The target is a bacterial VRR-NUC domain-containing protein.

Target sequence: MRESKIESYLVREVKKLKGLCLKWVSPGTRGVPDRIVIMPKGKTYYVEMKQPNGRVDPLQQYMHKQLTNRDHQVFTLWTKEQVNEFIKKVGD

Starting minibinder sequence: GLSDEELDALIDRETRKNAKAIRAEAAEFRKHFPGSSKREAMEMAISLFIASLAAKLLIKDPNATEESVEALQARIARRARRILLQ

Predicted starting complex, target first:
Amino acid sequence: MRESKIESYLVREVKKLKGLCLKWVSPGTRGVPDRIVIMPKGKTYYVEMKQPNGRVDPLQQYMHKQLTNRDHQVFTLWTKEQVNEFIKKVGD
Amino acid sequence: GLSDEELDALIDRETRKNAKAIRAEAAEFRKHFPGSSKREAMEMAISLFIASLAAKLLIKDPNATEESVEALQARIARRARRILLQ
């Protein structure tokens, strides 16, 4: 419930910036981030949404590292405040 | 913009171009998760390839929806599996 509310907030704020915040549910693959955020001019960001007490498990940690090793940007967001910080960063 | 045939050709070309790197990624995954199967490791490597290729294609698609993104991801996965697992 809280994850859905914060996730919906992220989707709305990304749309305000003319971005796409799309569900990333890779077929049959675990550990991938929840959302891919695509901003104008080809800027992409992978976002893992966590409930307040959620942890990034080892498979997620591995997958996030593989993405960052390929120069992709990965964010883990637990709170609305962190969403606001993310929005400020990608809106620059 | 791309027709189905153009999209499939692009996916196949990109898969073949990256095949060695994808297989290397699967091998590395198995080192980190020794209980994983060869198939699970290849699916993980393919998911990273899907992420990169889908993002590139979605930038060019002003009509993208969650459904079309899921369909695109599934299409990339299906074609990549055909090349890499057969």

Every structure described here, and every gain, loss or tie, is estimated by computation rather than measured.

## Step 1: F29H + I50A

In the starting binder, F29 rests against target L59 and Y62, and I50 against target W24. How does F29H + I50A fare?

It underperforms badly in silico, yielding no reliable bound structure. Both swaps remove hydrophobic surface, a likely cause, but their effects cannot be separated. The starting design remains the current lead.

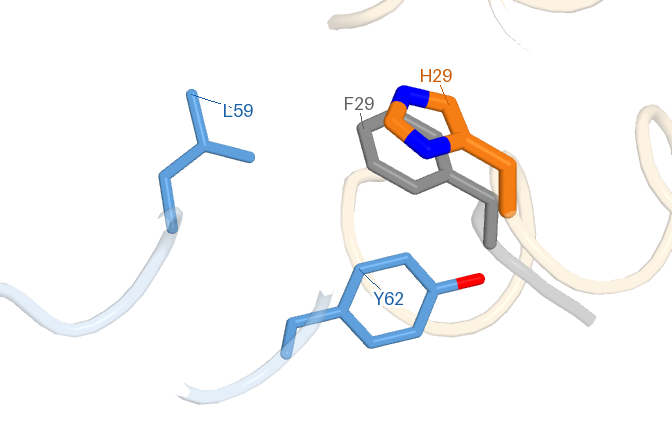
F29H beside target L59 and Y62, with the old side chain gray, the new one orange and target residues blue. These views use one predicted model apiece and draw its polar contacts as dashes; the text counts only contacts that most of the models share.

## Step 2: E25Q

Binder E25, in helix 1, hydrogen-bonds to target Y62, touches Q66 and forms a salt bridge with R70. What does E25Q do?

It is predicted to diminish binding, and the binder's placement becomes uncertain. Glutamine is similar in size but neutral, suggesting that the negative charge matters.

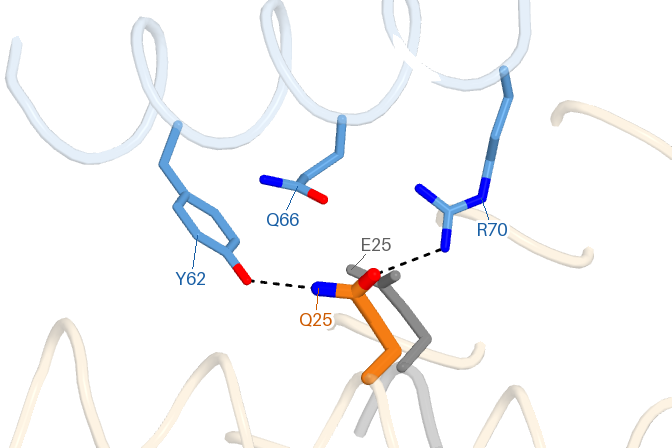
E25Q with target Y62, Q66 and R70.

## Step 3: I50M

What happens when I50M puts a more flexible side chain where helix 2 meets target W24?

The prediction hardly moves. Methionine only grazes target W24 and V25, while binder A51 and Q73 lose their packing against target Y46 and W24, respectively. Isoleucine's exact shape seems dispensable.

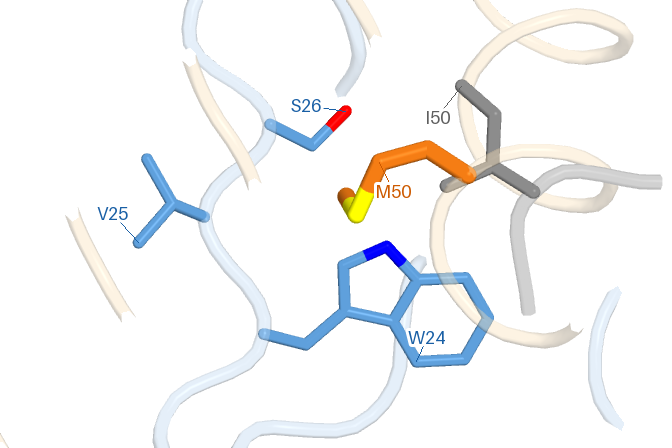
I50M with target W24, V25 and S26.

## Step 4: I50R

How does a positive charge fare beside target W24, through I50R?

It ties with the current lead in silico. Arginine still lies against W24, its long stem perhaps standing in for isoleucine. Some other contacts disappear, including binder E66's salt bridge with target R35.

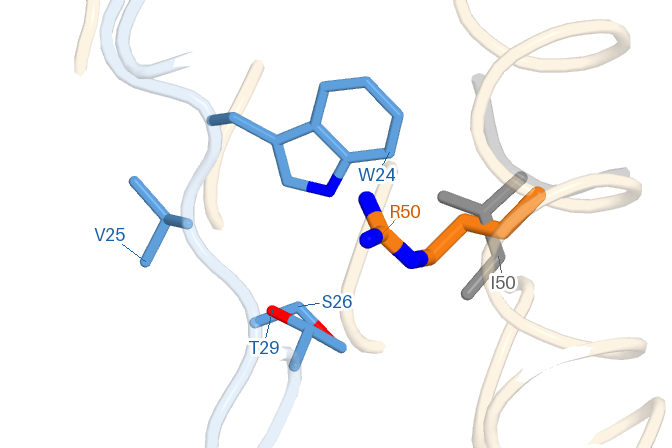
I50R with target W24, V25, S26 and T29.

## Step 5: E43D

Binder E43, in helix 2, just brushes target T29. What follows from shortening it with E43D?

Predicted binding is about the same. Aspartate brushes T29 too, so the position appears peripheral.

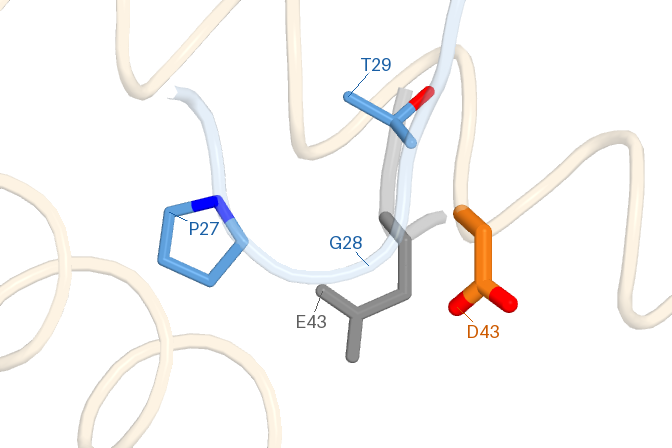
E43D with target P27, G28 and T29.

## Step 6: A51R

Binder A51, in helix 2, sits against target W24 and Y46, with a backbone hydrogen bond to Y46. What is the effect of A51R?

The variant comes out behind in the prediction, with no dependable binding arrangement. A long, charged side chain probably cannot fit against these aromatic rings.

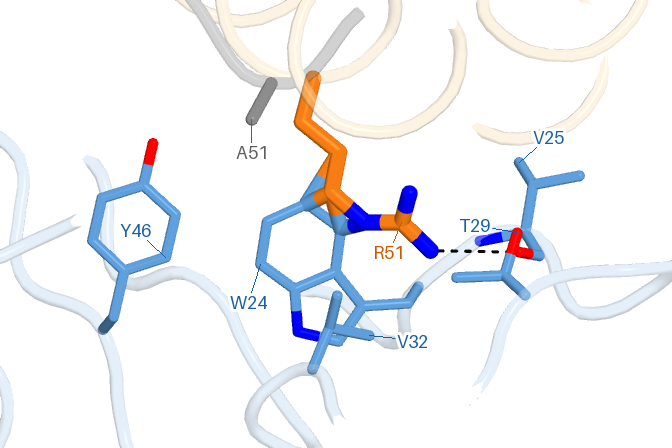
A51R with target W24, V25, T29, V32 and Y46.

## Step 7: I50K + A55V

In helix 2, binder I50 contacts target W24, while A55 scarcely reaches target I36 and T44. How does I50K + A55V compare?

It outperforms the start by a wide margin in silico and becomes the current lead. K50 hydrogen-bonds to the backbone of target V25, V55 nestles against target I36 and T44, and binder S47 gains a hydrogen bond to target W24. Fuller packing and new polar bonds may both contribute, so neither swap gets sole credit.

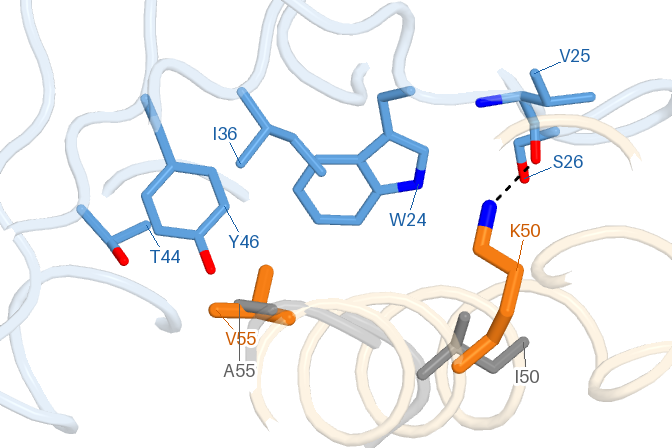
I50K + A55V with target W24, V25, S26, I36, T44 and Y46.

## Step 8: S47A

Binder S47, in helix 2, now hydrogen-bonds to target W24 and S26. What if S47A removes its hydroxyl?

The swap is predicted to diminish binding. Alanine leans on target T29, and binder K50 picks up a hydrogen bond to target S26, but these apparently cannot replace the serine's bonds.

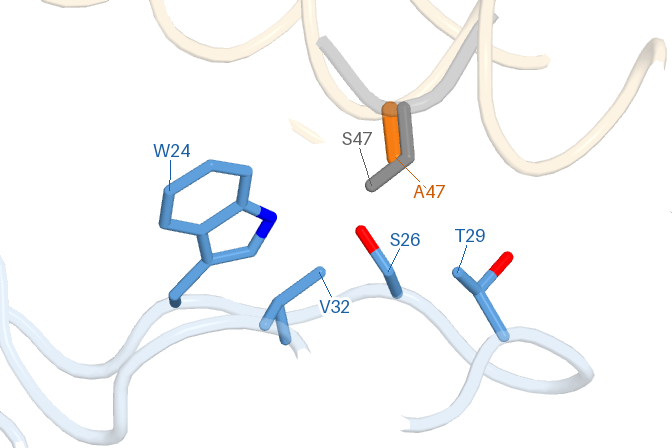
S47A with target W24, S26, T29 and V32.

## Step 9: K50R

Binder K50 hydrogen-bonds to the backbone of target V25. What comes of K50R, which preserves the charge?

It falls far behind in the prediction, although arginine keeps that bond. Binder S47 loses its bond to target W24, and binder M44 loses contact with target T29 and L59. The bulkier tip may disturb this lead's neighboring contacts, but arginine was tolerated in step 4, and the size of the drop is not fully explained.

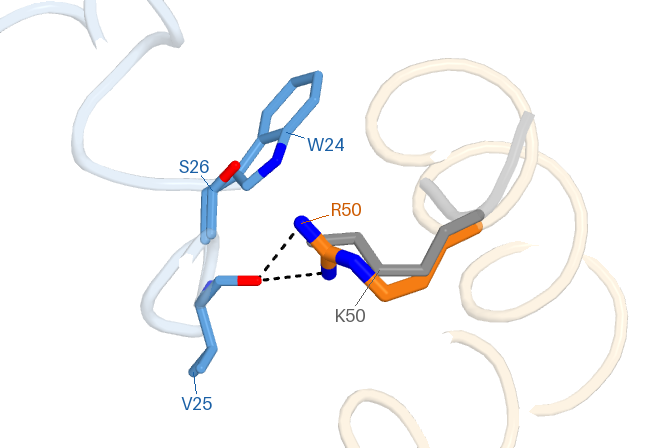
K50R with target W24, V25 and S26.

## Step 10: E28S

Binder E28, in helix 1, lightly touches target Y62 and Q66. How does E28S perform?

It comes out level in the prediction. Serine makes a hydrogen bond to Y62, which may merely replace one with water.

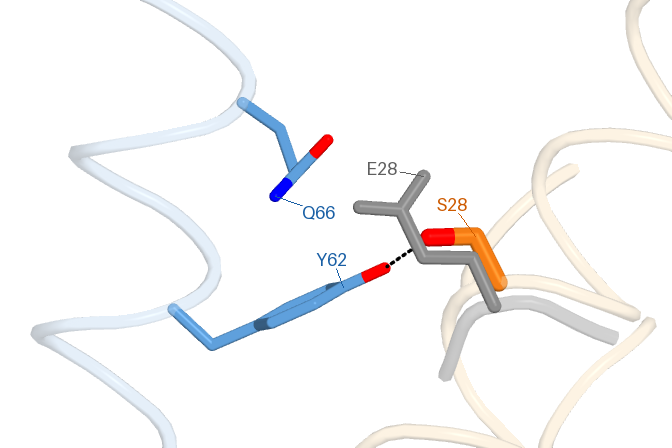
E28S with target Y62 and Q66.

## Step 11: E25R

Binder E25 still engages target Y62, Q66 and R70. What does reversing its charge with E25R do?

The design underperforms in silico. Arginine sits near the likewise positive target R70, and several other contacts shift. Together with E25Q, this points to a need for an acidic side chain.

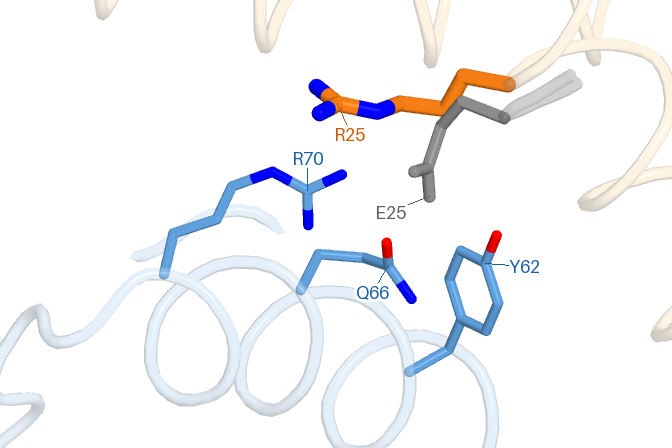
E25R with target Y62, Q66 and R70.

## Step 12: E43D

Binder E43 only skims target T29 in the current lead as well. What does E43D do in this setting?

Again, predicted binding barely changes. Aspartate stays marginal to T29, and a new contact between binder L48 and target W24 brings no evident benefit.

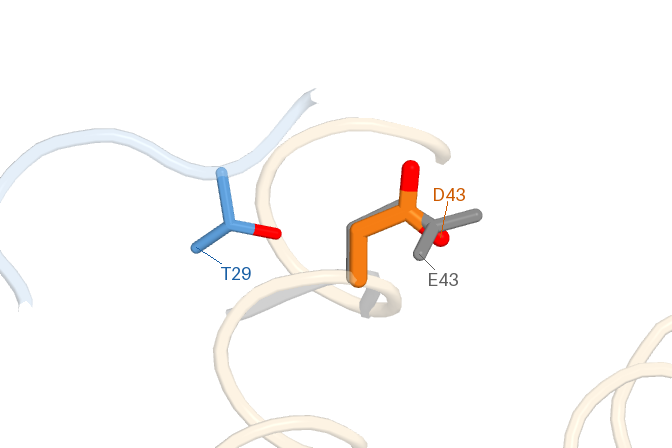
E43D with target T29.

## Step 13: E66K + Q73S

In helix 3, binder E66 grazes target V11, K15, C21, L22 and R35. Binder Q73 hydrogen-bonds to the backbone of target K23 and V25 and lies against W24 and V25. How does E66K + Q73S fare?

The pair is predicted to diminish binding sharply. K66 hardly reaches target L22, and S73 bonds to the backbone of target W24 instead. Binder S47 and K50 also lose their hydrogen bonds to the target. Disruption of this network is a plausible cause, though the charge reversal could share the blame.

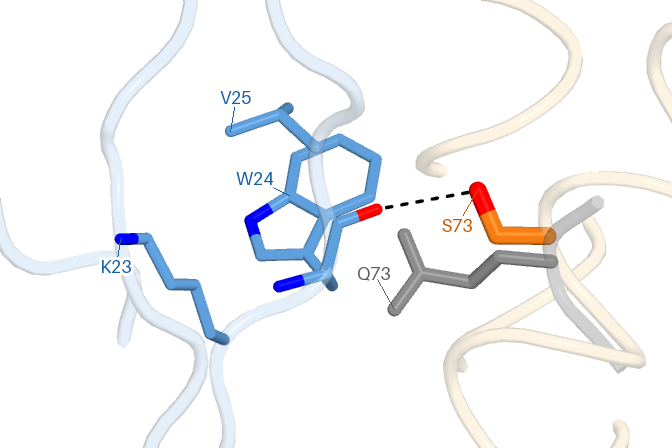
Q73S with target K23, W24 and V25.

## Step 14: F29Y

Binder F29 contacts target L59 and Y62, with a backbone hydrogen bond to Y62. What if F29Y adds a hydroxyl?

The two designs perform alike in silico. Tyrosine keeps the same contacts, suggesting that the shared ring does the work.

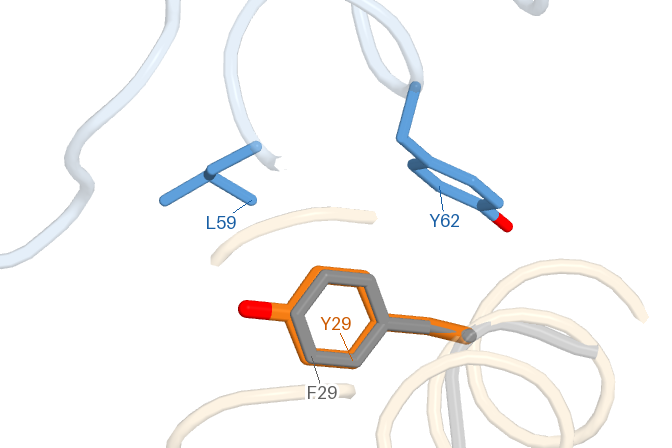
F29Y with target L59 and Y62.

## Step 15: Q73W

Binder Q73 bonds to the target backbone at K23 and V25. What results from placing a large aromatic there with Q73W?

It underperforms heavily in silico. Tryptophan contacts target I36 instead, and binder E70 loses its packing against target V25. Hydrophobic bulk seems a poor substitute for an amide that can both donate and accept hydrogen bonds.

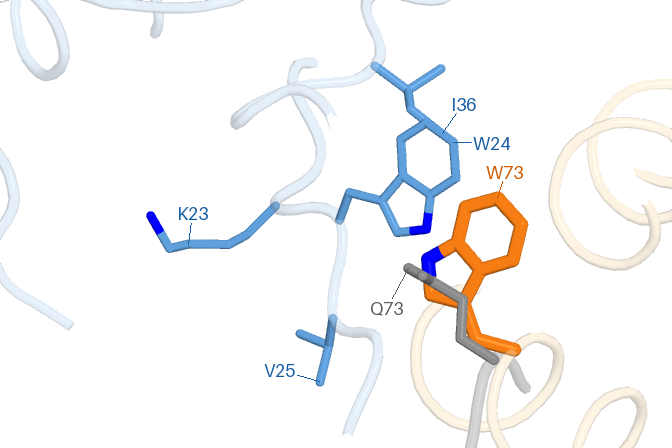
Q73W with target K23, W24, V25 and I36.

## Step 16: S52E

In the current lead, S52 of helix 2 has no consistent contact with the target. What does S52E do?

It is predicted to boost binding greatly and joins K50 and V55 in the current lead. Glutamate forms a salt bridge with target R70 and hydrogen-bonds to H72, while binder L48 trades target Q66 for R70. Longer reach and a complementary charge probably explain the gain.

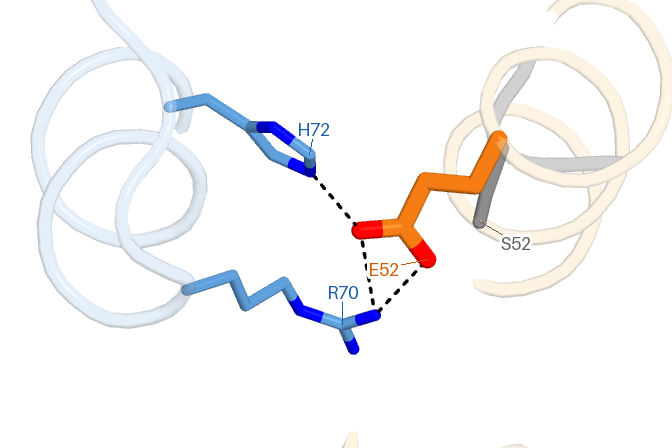
S52E with target R70 and H72.

## Step 17: L58A

Binder L58, in helix 2, presses against target L20 and I38. What happens when L58A trims it?

The variant comes out ahead in the prediction and becomes the current lead. Alanine only brushes I38, but binder E66 gains contact with target L20 and C21, and binder E70 with target L22. Removing bulk may let helix 3 settle against that strand.

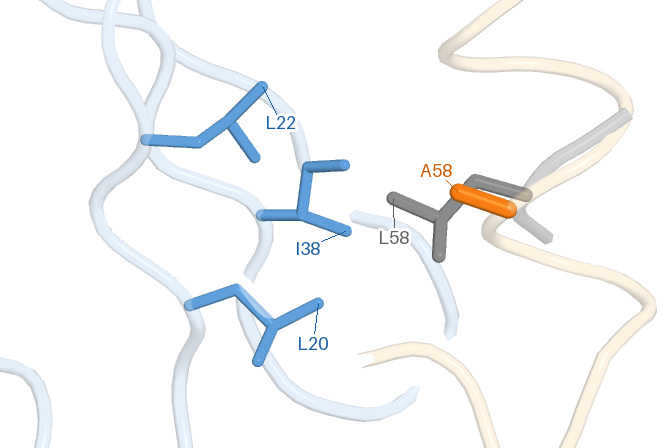
L58A with target L20, L22 and I38.

## Step 18: T65V

Binder T65, in a loop, makes glancing contact with target L20. How does the more hydrophobic T65V compare?

It makes no real difference in silico and is not kept. Valine also just grazes L20, probably too lightly to matter.

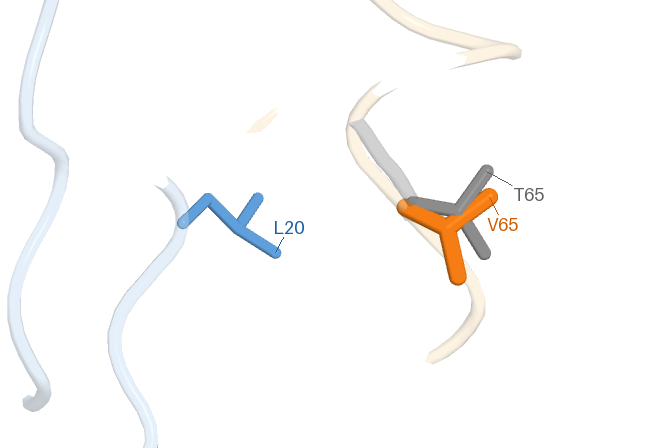
T65V with target L20.

## What this target wants

The best design carries I50K + S52E + A55V + L58A and far outperforms the start in silico, with a confidently modelled interface.

Final sequence: GLSDEELDALIDRETRKNAKAIRAEAAEFRKHFPGSSKREAMEMAISLFKAELAVKLAIKDPNATEESVEALQARIARRARRILLQ

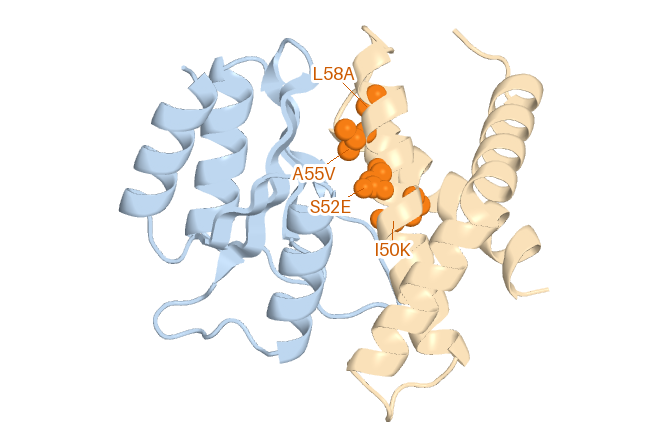
The final complex, with the target pale blue, the binder pale orange and side chains that differ from the start as orange spheres.

The predictions favor acidic residues at binder positions 25 and 52, both paired with target R70, and phenylalanine or tyrosine at 29 against target L59 and Y62. Binder H32, F33, M44 and L48 cover more of that helical surface.

Along target K23 to S26, they favor hydrogen bonding from the binder's serine at 47, lysine at 50 and glutamine at 73. Size also counts: alanine suits binder position 51, beside target W24, and position 58. Valine at 55 fits against target I36, I38 and T44, though it arrived together with K50. Binder positions 28, 43 and 65 seem indifferent to the swaps tried.

The predictions argue against neutralizing or reversing the binder's charge at 25, removing the hydroxyl at 47, putting arginine at 51 or in place of K50, and giving up the glutamine at 73.